The starting design is a 77-residue minibinder with three helices, and it has no reliably predicted position on its target, a DUF4440 domain-containing protein from Actinomycetes. All structures and outcomes here are computed rather than measured, and real binding may differ.

Target sequence: MSNQPDQDVVDVVETYVRGVTTADAPTVASAFSDDAHMWGYLGDEYVSVPISGFLEVVATGPDPAEWIEDYHHAIRDVEVSGDVARAVLDETGYAGANFTNYFTLVRASERWQIVSKTFMLTE

Starting design: KKKKRRRRRRIPRIIRAIRAASDDRDNKSYRVFVFKKAEEEIEEEDDDDDDDDDDKKYKLAYRLLLAWLKILIKLDQ

In silico complex, binder last:
Amino acid sequence: MSNQPDQDVVDVVETYVRGVTTADAPTVASAFSDDAHMWGYLGDEYVSVPISGFLEVVATGPDPAEWIEDYHHAIRDVEVSGDVARAVLDETGYAGANFTNYFTLVRASERWQIVSKTFMLTE
Amino acid sequence: KKKKRRRRRRIPRIIRAIRAASDDRDNKSYRVFVFKKAEEEIEEEDDDDDDDDDDKKYKLAYRLLLAWLKILIKLDQ
Repeated sequence: MSNQPDQDVVDVVETYVRGVTTADAPTVASAFSDDAHMWGYLGDEYVSVPISGFLEVVATGPDPAEWIEDYHHAIRDVEVSGDVARAVLDETGYAGANFTNYFTLVRASERWQIVSKTFMLTE
Repeated sequence: KKKKRRRRRRIPRIIRAIRAASDDRDNKSYRVFVFKKAEEEIEEEDDDDDDDDDDKKYKLAYRLLLAWLKILIKLDQ
């Protein structure tokens, strides 16, 4: 059963989900620190970009109306240690693809924010 | 089984085009050409009359990868 810091972390990841499932880049950005970065694999291809690159993918990718009926997500492995945390987000049916996303977060100025996202395109 | 093989082969092909365009930093026209060819391959598959659920997911995934391609090319600037 989550306590309040765990729920605060879950709420940040849910803000990320809301942003991507509505193609609302400002909502996605609000889940991240300004200098957050992401790394991952699109199949065999390694990607390393600032989060602003992902915000553009959210804004210019397929409209969620085309895939939202098949979209499912689950948040797991939430752990909080003082002002730092981690969480895992599993997604199926995101624009026809599946992803596992590993987040690390910090709490600064009373706000939890994602500072890193590492992801794998799964099949 | 054939559809699974086709999806895997198409995805690496598009990713290889992205890498080729990114590696040729001195030729922006070549990068635009490679991107256009990748879009044409996806549009050719959209012309198939057999629109089952797997084909729709495949087309969506390629469009997502095309959005990534545009960003990767832009960030190499």

Each variant is built on and compared with the reference, the best design so far, which is initially the starting design. Residues belong to the binder unless identified as the target's.

## Positions 60 and 74

Leu60 and Lys74 lie in the third helix, without defined partners. If we introduce Leu60His + Lys74Arg, should we expect the binder to improve? No, expect a decline. The variant's placement is also uncertain, so no contact explains the loss.

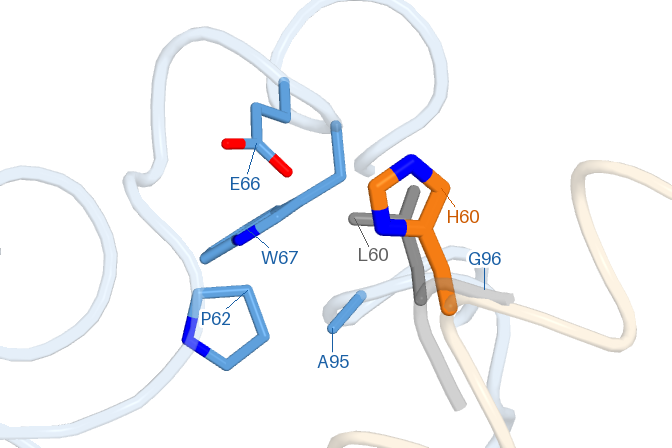
Leu60His near target Pro62, Glu66, Trp67 and Ala95, with the old side chain gray, the new one orange and target residues blue. Throughout, dashed lines are the polar contacts of just the one model drawn; the text goes by what most predictions agree on, which may be fewer bonds.

## Glutamines in the first helix

Arg8 and Ile15 have no established contacts. Is Arg8Gln + Ile15Gln a predicted upgrade? No, more of a sidegrade, and the reference stays. Gln15 rests against target Leu42 and Gly43, while Gln8 finds no lasting partner. Reaching this patch apparently is not enough.

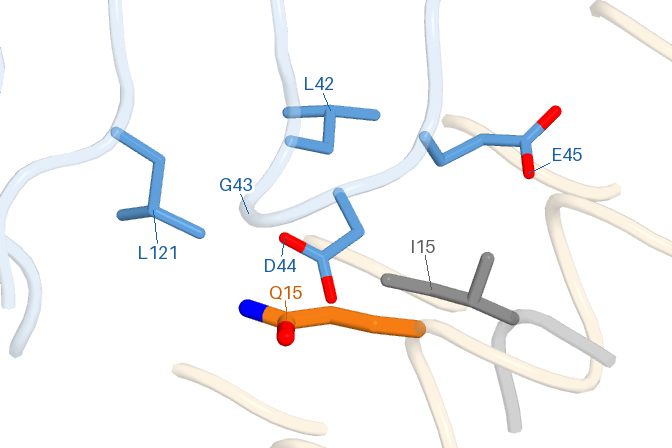
Ile15Gln beside target Leu42, Gly43, Asp44 and Glu45.

## Positions 15 and 19

Ile15Val + Arg19Glu shortens one first-helix side chain and reverses the charge of another, neither with a known partner. Is it predicted to improve on the reference? No, the two are roughly equal, and the variant is set aside. Neither new residue touches the target consistently.

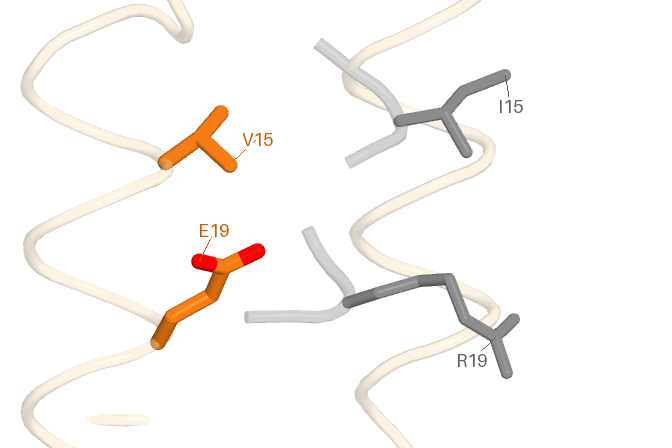
Arg19Glu + Ile15Val, with the old binder overlaid on the new pose and no target residue near enough to draw.

## Along the third helix

Leu60, Ala67 and Ile71 are nonpolar residues with no assigned contacts. Is any binding penalty expected from Leu60Phe + Ala67Arg + Ile71Val? Yes, a penalty. Arginine adds bulk and charge to a nonpolar stripe, but without a dependable complex the cause stays open.

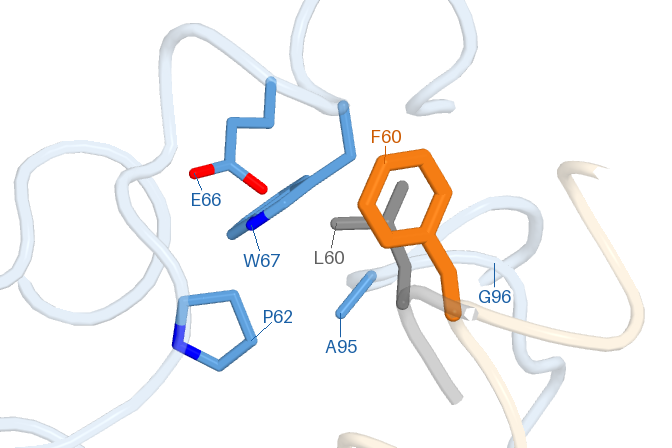
Leu60Phe with target Pro62, Glu66, Trp67 and Ala95.

## Positions 63 and 68

Arg63 and Trp68, also in the third helix, cannot be placed against the target. Does Arg63Tyr + Trp68Glu impair predicted binding? Yes, it does. The binder remains unplaced, and exchanging a large aromatic ring for an acid may remove surface useful for docking.

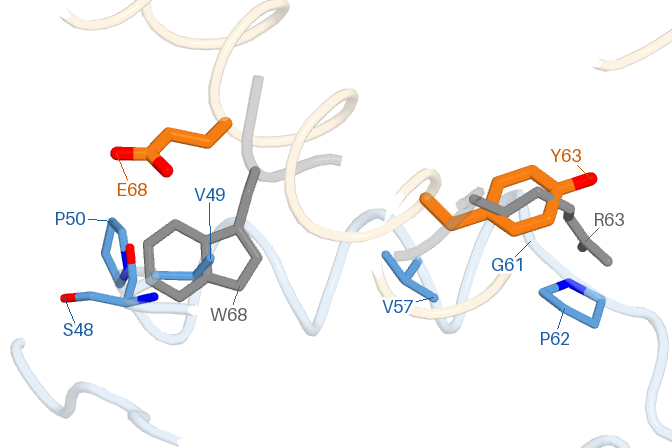
Trp68Glu + Arg63Tyr near target Val49, Val57 and Pro62, with the old binder overlaid on the new pose.

## Positions 65 and 67

The partners of third-helix Leu65 and Ala67 are unknown. Should we expect Leu65Glu + Ala67Met to improve the binder? No, expect it to fare worse. No clear docking emerges, though a charge within this hydrophobic stretch could be costly to bury.

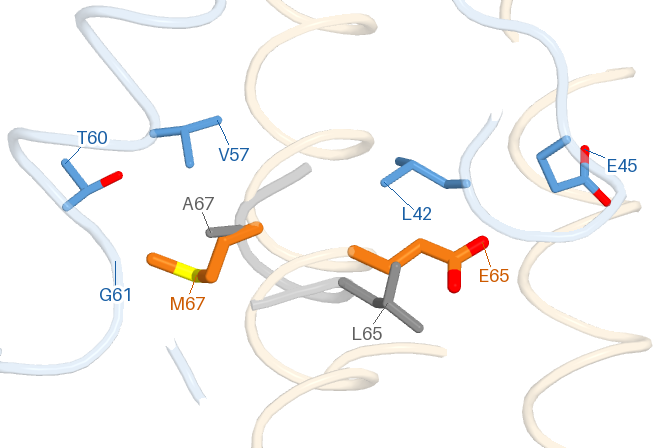
Ala67Met + Leu65Glu with target Leu42, Glu45, Val57 and Thr60.

## Positions 60, 61 and 68

Leu60Asp + Ala61Tyr + Trp68Leu alters charge and size at third-helix sites with unresolved contacts. Is it an upgrade? No, a predicted downgrade. Placement stays uncertain, and the loss cannot be pinned on any single substitution.

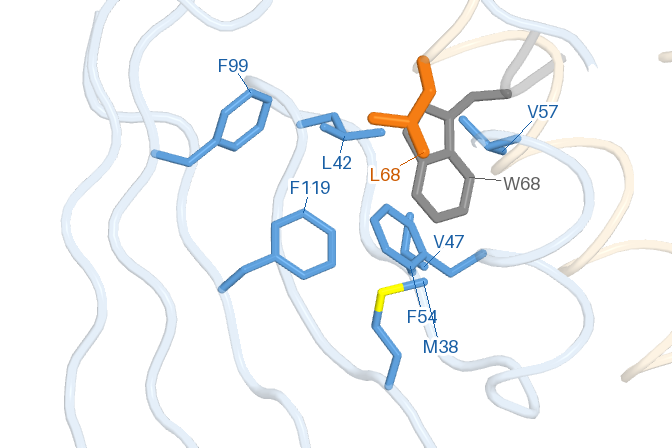
Trp68Leu among target Met38, Leu42, Val47, Val57 and Phe119.

## Two arginines and a leucine

Arg8Val + Arg63Ser + Leu65Met changes the first and third helices at residues with no defined partners. Is it predicted to surpass the reference? No, it comes out about level and is not kept. Ser63 meets target Pro62, Met65 lies against target Leu42, and Val8 grazes target Glu123, with no evident net benefit.

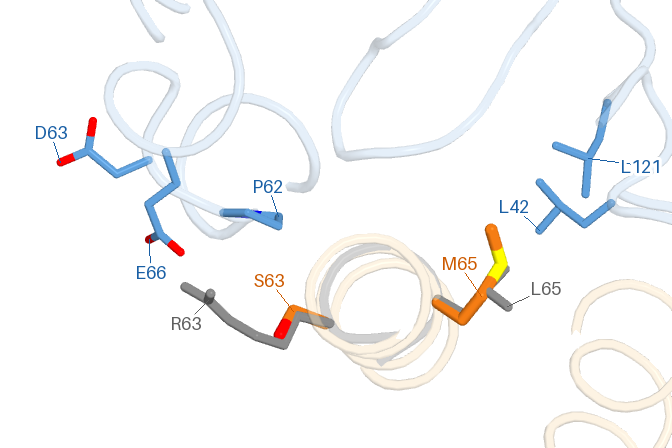
Arg63Ser + Leu65Met near target Leu42, Pro62 and Glu66.

## Positions 63 and 67

Arg63 and Ala67 have no settled contacts in the reference. Any predicted binding penalty from Arg63His + Ala67Gly? Yes, there is one. The variant offers no trustworthy interface to inspect, but glycine tends to destabilize helices and may loosen this one.

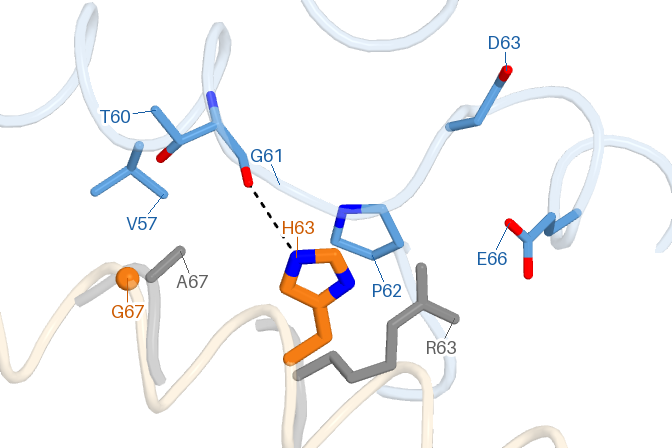
Arg63His + Ala67Gly with target Val57, Pro62 and Glu66.

## Positions 57 and 68

Lys57Arg + Trp68Phe keeps a positive charge and an aromatic ring at two third-helix sites whose partners are undetermined. Does it impair binding? No, predicted binding is left about as it was, and the reference stands. The binder still lacks a clear position. Since the Glu68 and Leu68 variants both decline, an aromatic ring may matter here, although each carries other substitutions.

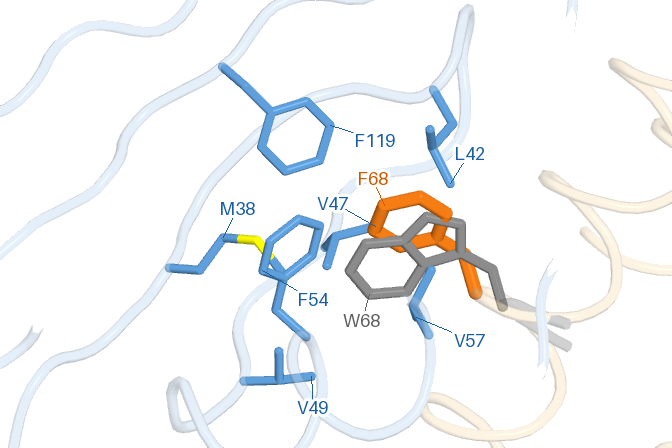
Trp68Phe among target Met38, Leu42, Val47, Val49 and Phe119.

## Positions 22, 57 and 71

Ser22 in the first helix and Lys57 and Ile71 in the third have no established contacts. If we introduce Ser22Lys + Lys57Arg + Ile71Ala, should we expect improvement? Yes, improvement is expected, and this becomes the reference.

The binder now has a defined position. Lys22 forms a salt bridge with target Glu45 and a hydrogen bond to the backbone of target Tyr46. Arg57 rests on target Gly96, and Ala71 fits against target Gly53 and Glu56. The charge pair may anchor the first helix while the small alanine lets the third approach closely, but no substitution is tested alone.

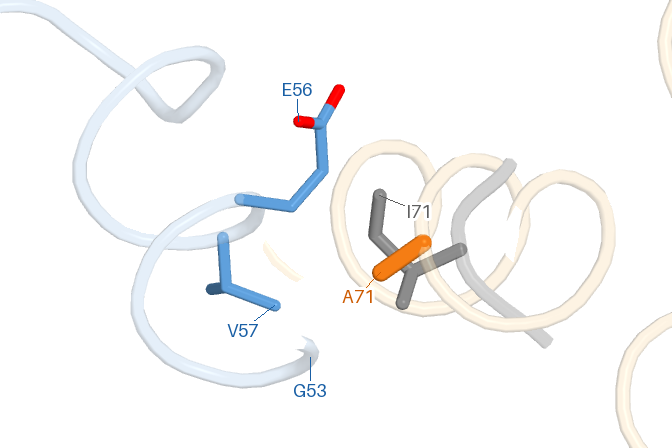
Ile71Ala facing target Gly53, Glu56 and Val57.

## Positions 31, 47 and 63

In the new reference, Arg63 lies against target Pro62 and forms a salt bridge with target Glu66, while second-helix Arg31 and Asp47 have no regular target partners. Is Arg31Gln + Asp47Glu + Arg63Lys an upgrade? No, a predicted sidegrade that is not carried forward.

Lys63 preserves arginine's interactions, as suits its shared positive charge, and Gln31 and Glu47 stay off the interface. Elsewhere, Ile18 loses touch with target Glu45 and Arg57 with target Gly96, and Ala61 loses its backbone hydrogen bond to target Ala95.

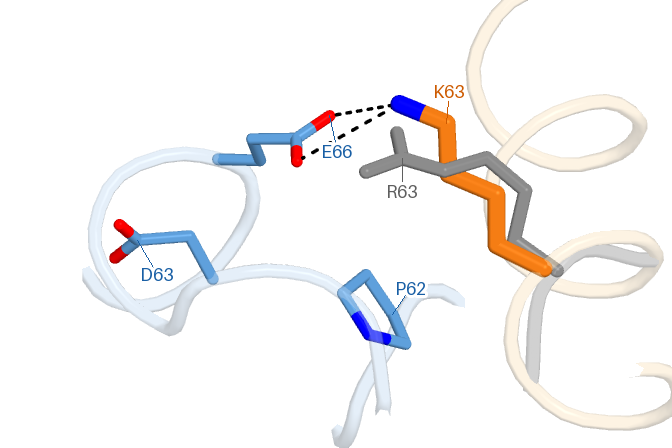
Arg63Lys beside target Pro62, Asp63 and Glu66.

## Positions 24, 35 and 63

Asp24 in a loop and Phe35 in the second helix make no sustained target contact, whereas Arg63 engages target Pro62 and Glu66. Is Asp24Asn + Phe35Leu + Arg63Lys predicted to improve on the reference? Yes, an improvement, and all three are kept.

Lys63 again holds the same partners, Asn24 and Leu35 gain none, and Ile18 slips away from target Glu45. These contacts do not explain the gain. Arg63Lys also appears in the preceding, neutral variant, so the accompanying substitutions probably make the difference.

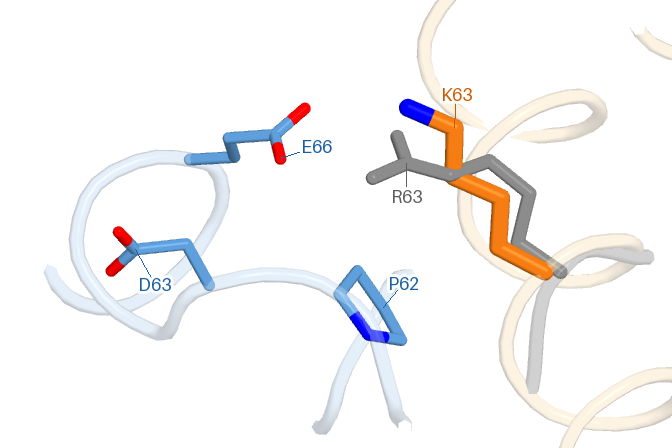
Arg63Lys with target Pro62, Asp63 and Glu66.

## Positions 12 and 31

Neither Pro12 in the first helix nor Arg31 in the second steadily touches the target. Any binding penalty from Pro12Glu + Arg31Gln? None; the prediction is a bonus, and this variant becomes the reference. The new residues also stay off the interface. Proline lacks the backbone hydrogen that helical hydrogen bonding needs, so replacing it may steady the helix, though its effect is not separated from that of Gln31.

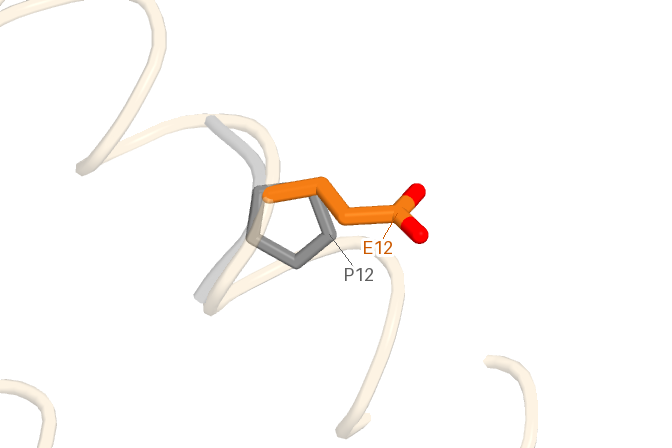
Pro12Glu, with no target residue close enough to show.

## Positions 21, 64 and 72

In the third helix, Leu64 nestles against target Tyr94, Ala95 and Phe99, and Leu72 brushes target Val47 and Val49. First-helix Ala21 has no steady partner. Does Ala21Val + Leu64Gln + Leu72Phe impair binding? Yes, modelled binding is impaired.

Gln64 touches target Pro62 and Ala95 and hydrogen bonds to target Tyr94, but leaves target Phe99. Phe72 presses on both valines, Val21 stays free, and Leu60 gains target Gly96. Lys22 loses its packing against target Glu45, and Ala61 its backbone hydrogen bond. The new polar bond may not repay the loss of leucine's hydrophobic fit.

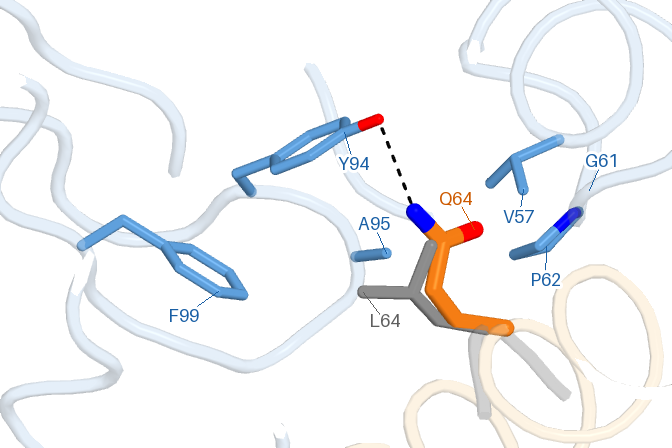
Leu64Gln among target Pro62, Tyr94, Ala95 and Phe99.

## Positions 61, 63 and 72

Ala61 shares a backbone hydrogen bond with target Ala95, Lys63 engages target Pro62 and Glu66, and Leu72 skims target Val47 and Val49. Should we expect Ala61Lys + Lys63Asn + Leu72Lys to improve the binder? No, expect a steep decline.

Lys61 lies against target Gly96 and Ala97 without the backbone bond. Asn63 keeps target Pro62 but cannot form the salt bridge, and Lys72 only grazes target Ser48 and Val49. Lys22 also loses its bond to target Tyr46. The lost polar interactions plausibly outweigh the extra packing gained by Leu64, Trp68 and Ala71.

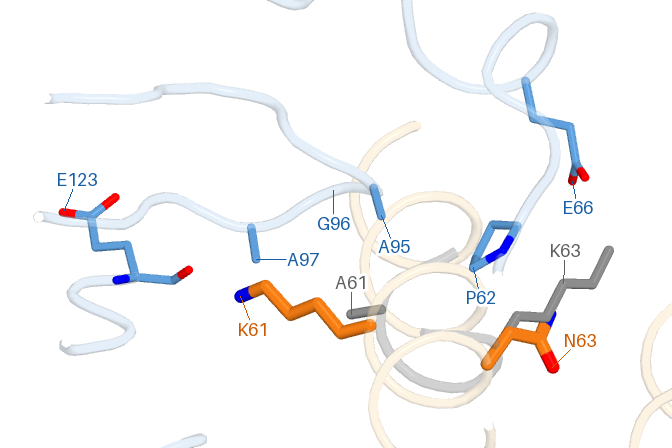
Ala61Lys + Lys63Asn near target Pro62, Glu66, Ala95, Gly96 and Ala97.

## Positions 57, 61 and 75

Arg57 rests on target Gly96, and Ala61 bonds to target Ala95. At the helix's other end, Leu75 covers target Val49, Pro50 and Gly53. Is Arg57Glu + Ala61Val + Leu75Ser an upgrade? No, a computed downgrade.

Glu57 and Val61 both touch target Gly96, the backbone bond survives, and Ala71 gains target Gly53. Ser75, however, has no lasting contact. A small polar residue probably leaves leucine's nonpolar patch uncovered, though the charge reversal at position 57 could contribute.

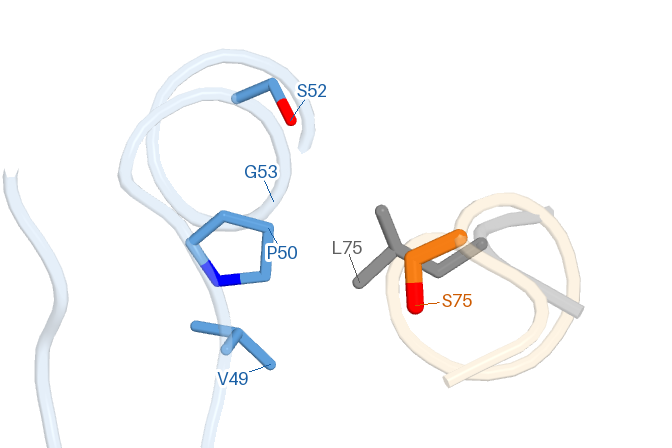
Leu75Ser opposite target Val49, Pro50, Ser52 and Gly53.

## Positions 15, 19 and 64

Ile15 lightly touches the target from Leu42 to Glu45, Arg19 forms salt bridges with target Asp44 and Glu45, and Leu64 sits against target Tyr94, Ala95 and Phe99. Is Ile15Lys + Arg19Asp + Leu64Ile predicted to beat the reference? No, it is a large step backward.

The binder loses its defined position. Asp19 would face two acids and probably be repelled, while isoleucine's different branching may fit poorly. The earlier Arg19Glu variant is neutral, perhaps because the starting design has no settled salt bridges to lose.

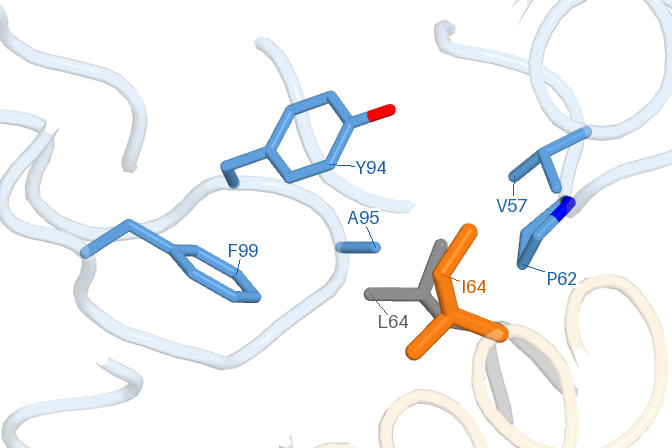
Leu64Ile with target Tyr94, Ala95 and Phe99.

## Positions 60 and 67

Leu60 sits among target Pro62, Glu66, Trp67 and Ala95, and Ala67 meets target Val57. Any binding penalty from Leu60Phe + Ala67Leu? Yes, a heavy one is predicted. The binder can no longer be placed reliably. Both residues remain hydrophobic but grow, which suggests crowding at one site or both.

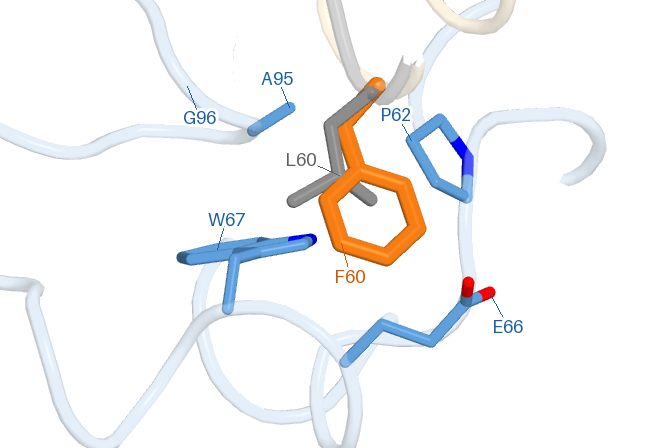
Leu60Phe near target Pro62, Glu66, Trp67 and Ala95, with the variant overlaid on the earlier design's pose.

## What this target wants

The best design is the reference produced by Pro12Glu + Arg31Gln, which also carries Ser22Lys + Lys57Arg + Ile71Ala and Asp24Asn + Phe35Leu + Arg63Lys. It is predicted to be far better than the start, with a confidently modelled interface.

Final design: KKKKRRRRRRIERIIRAIRAAKDNRDNKSYQVFVLKKAEEEIEEEDDDDDDDDDDKRYKLAYKLLLAWLKALIKLDQ

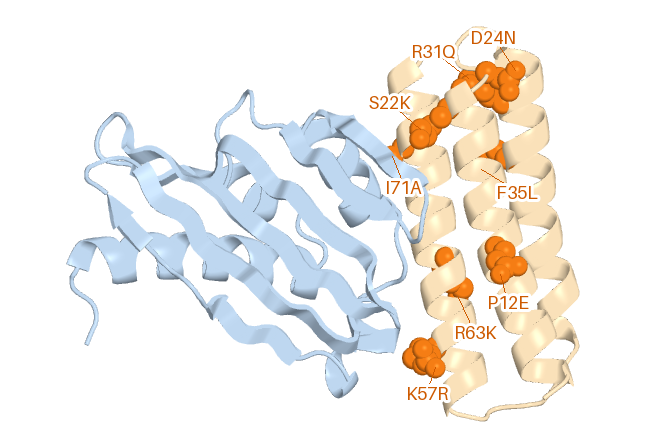
The whole final complex, with the target pale blue, the binder pale orange and side chains that differ from the start as orange spheres.

The predictions favor a hydrophobic face on the third helix. At its center, the large aromatic Trp68 spans target Met38, Leu42, Val47, Val49, Val57 and Phe119. Leucines surround it: Leu60 by target Pro62 and Trp67, Leu64 by target Tyr94 and Phe99, Leu65 on target Leu42, and Leu75 over target Val49 and Pro50. Alanine appears to suit the close approaches, with Ala67 and Ala71 against the target's helix at Val57 and Glu56, and Ala61 bonding through its backbone to target Ala95.

Around this face, the predictions favor positive side chains opposite the target's acids. Arg19 pairs with target Asp44 and Glu45, Lys22 with target Glu45, lysine or arginine at position 63 with target Glu66, and Lys74 with target Glu56. Arg57 adds packing against target Gly96. Residues off the interface also seem to matter, possibly by supporting the fold.

The predictions disfavor variants that replace Leu60 or Leu64, enlarge Ala61, swap Ala67 for glycine or something bulkier, remove the aromatic ring at position 68, or put polar residues at 65 or 75. Once the binder is docked, they also disfavor variants that give up the positive charge at 19 or 63. Because every variant combines substitutions, these preferences for individual positions remain inferences.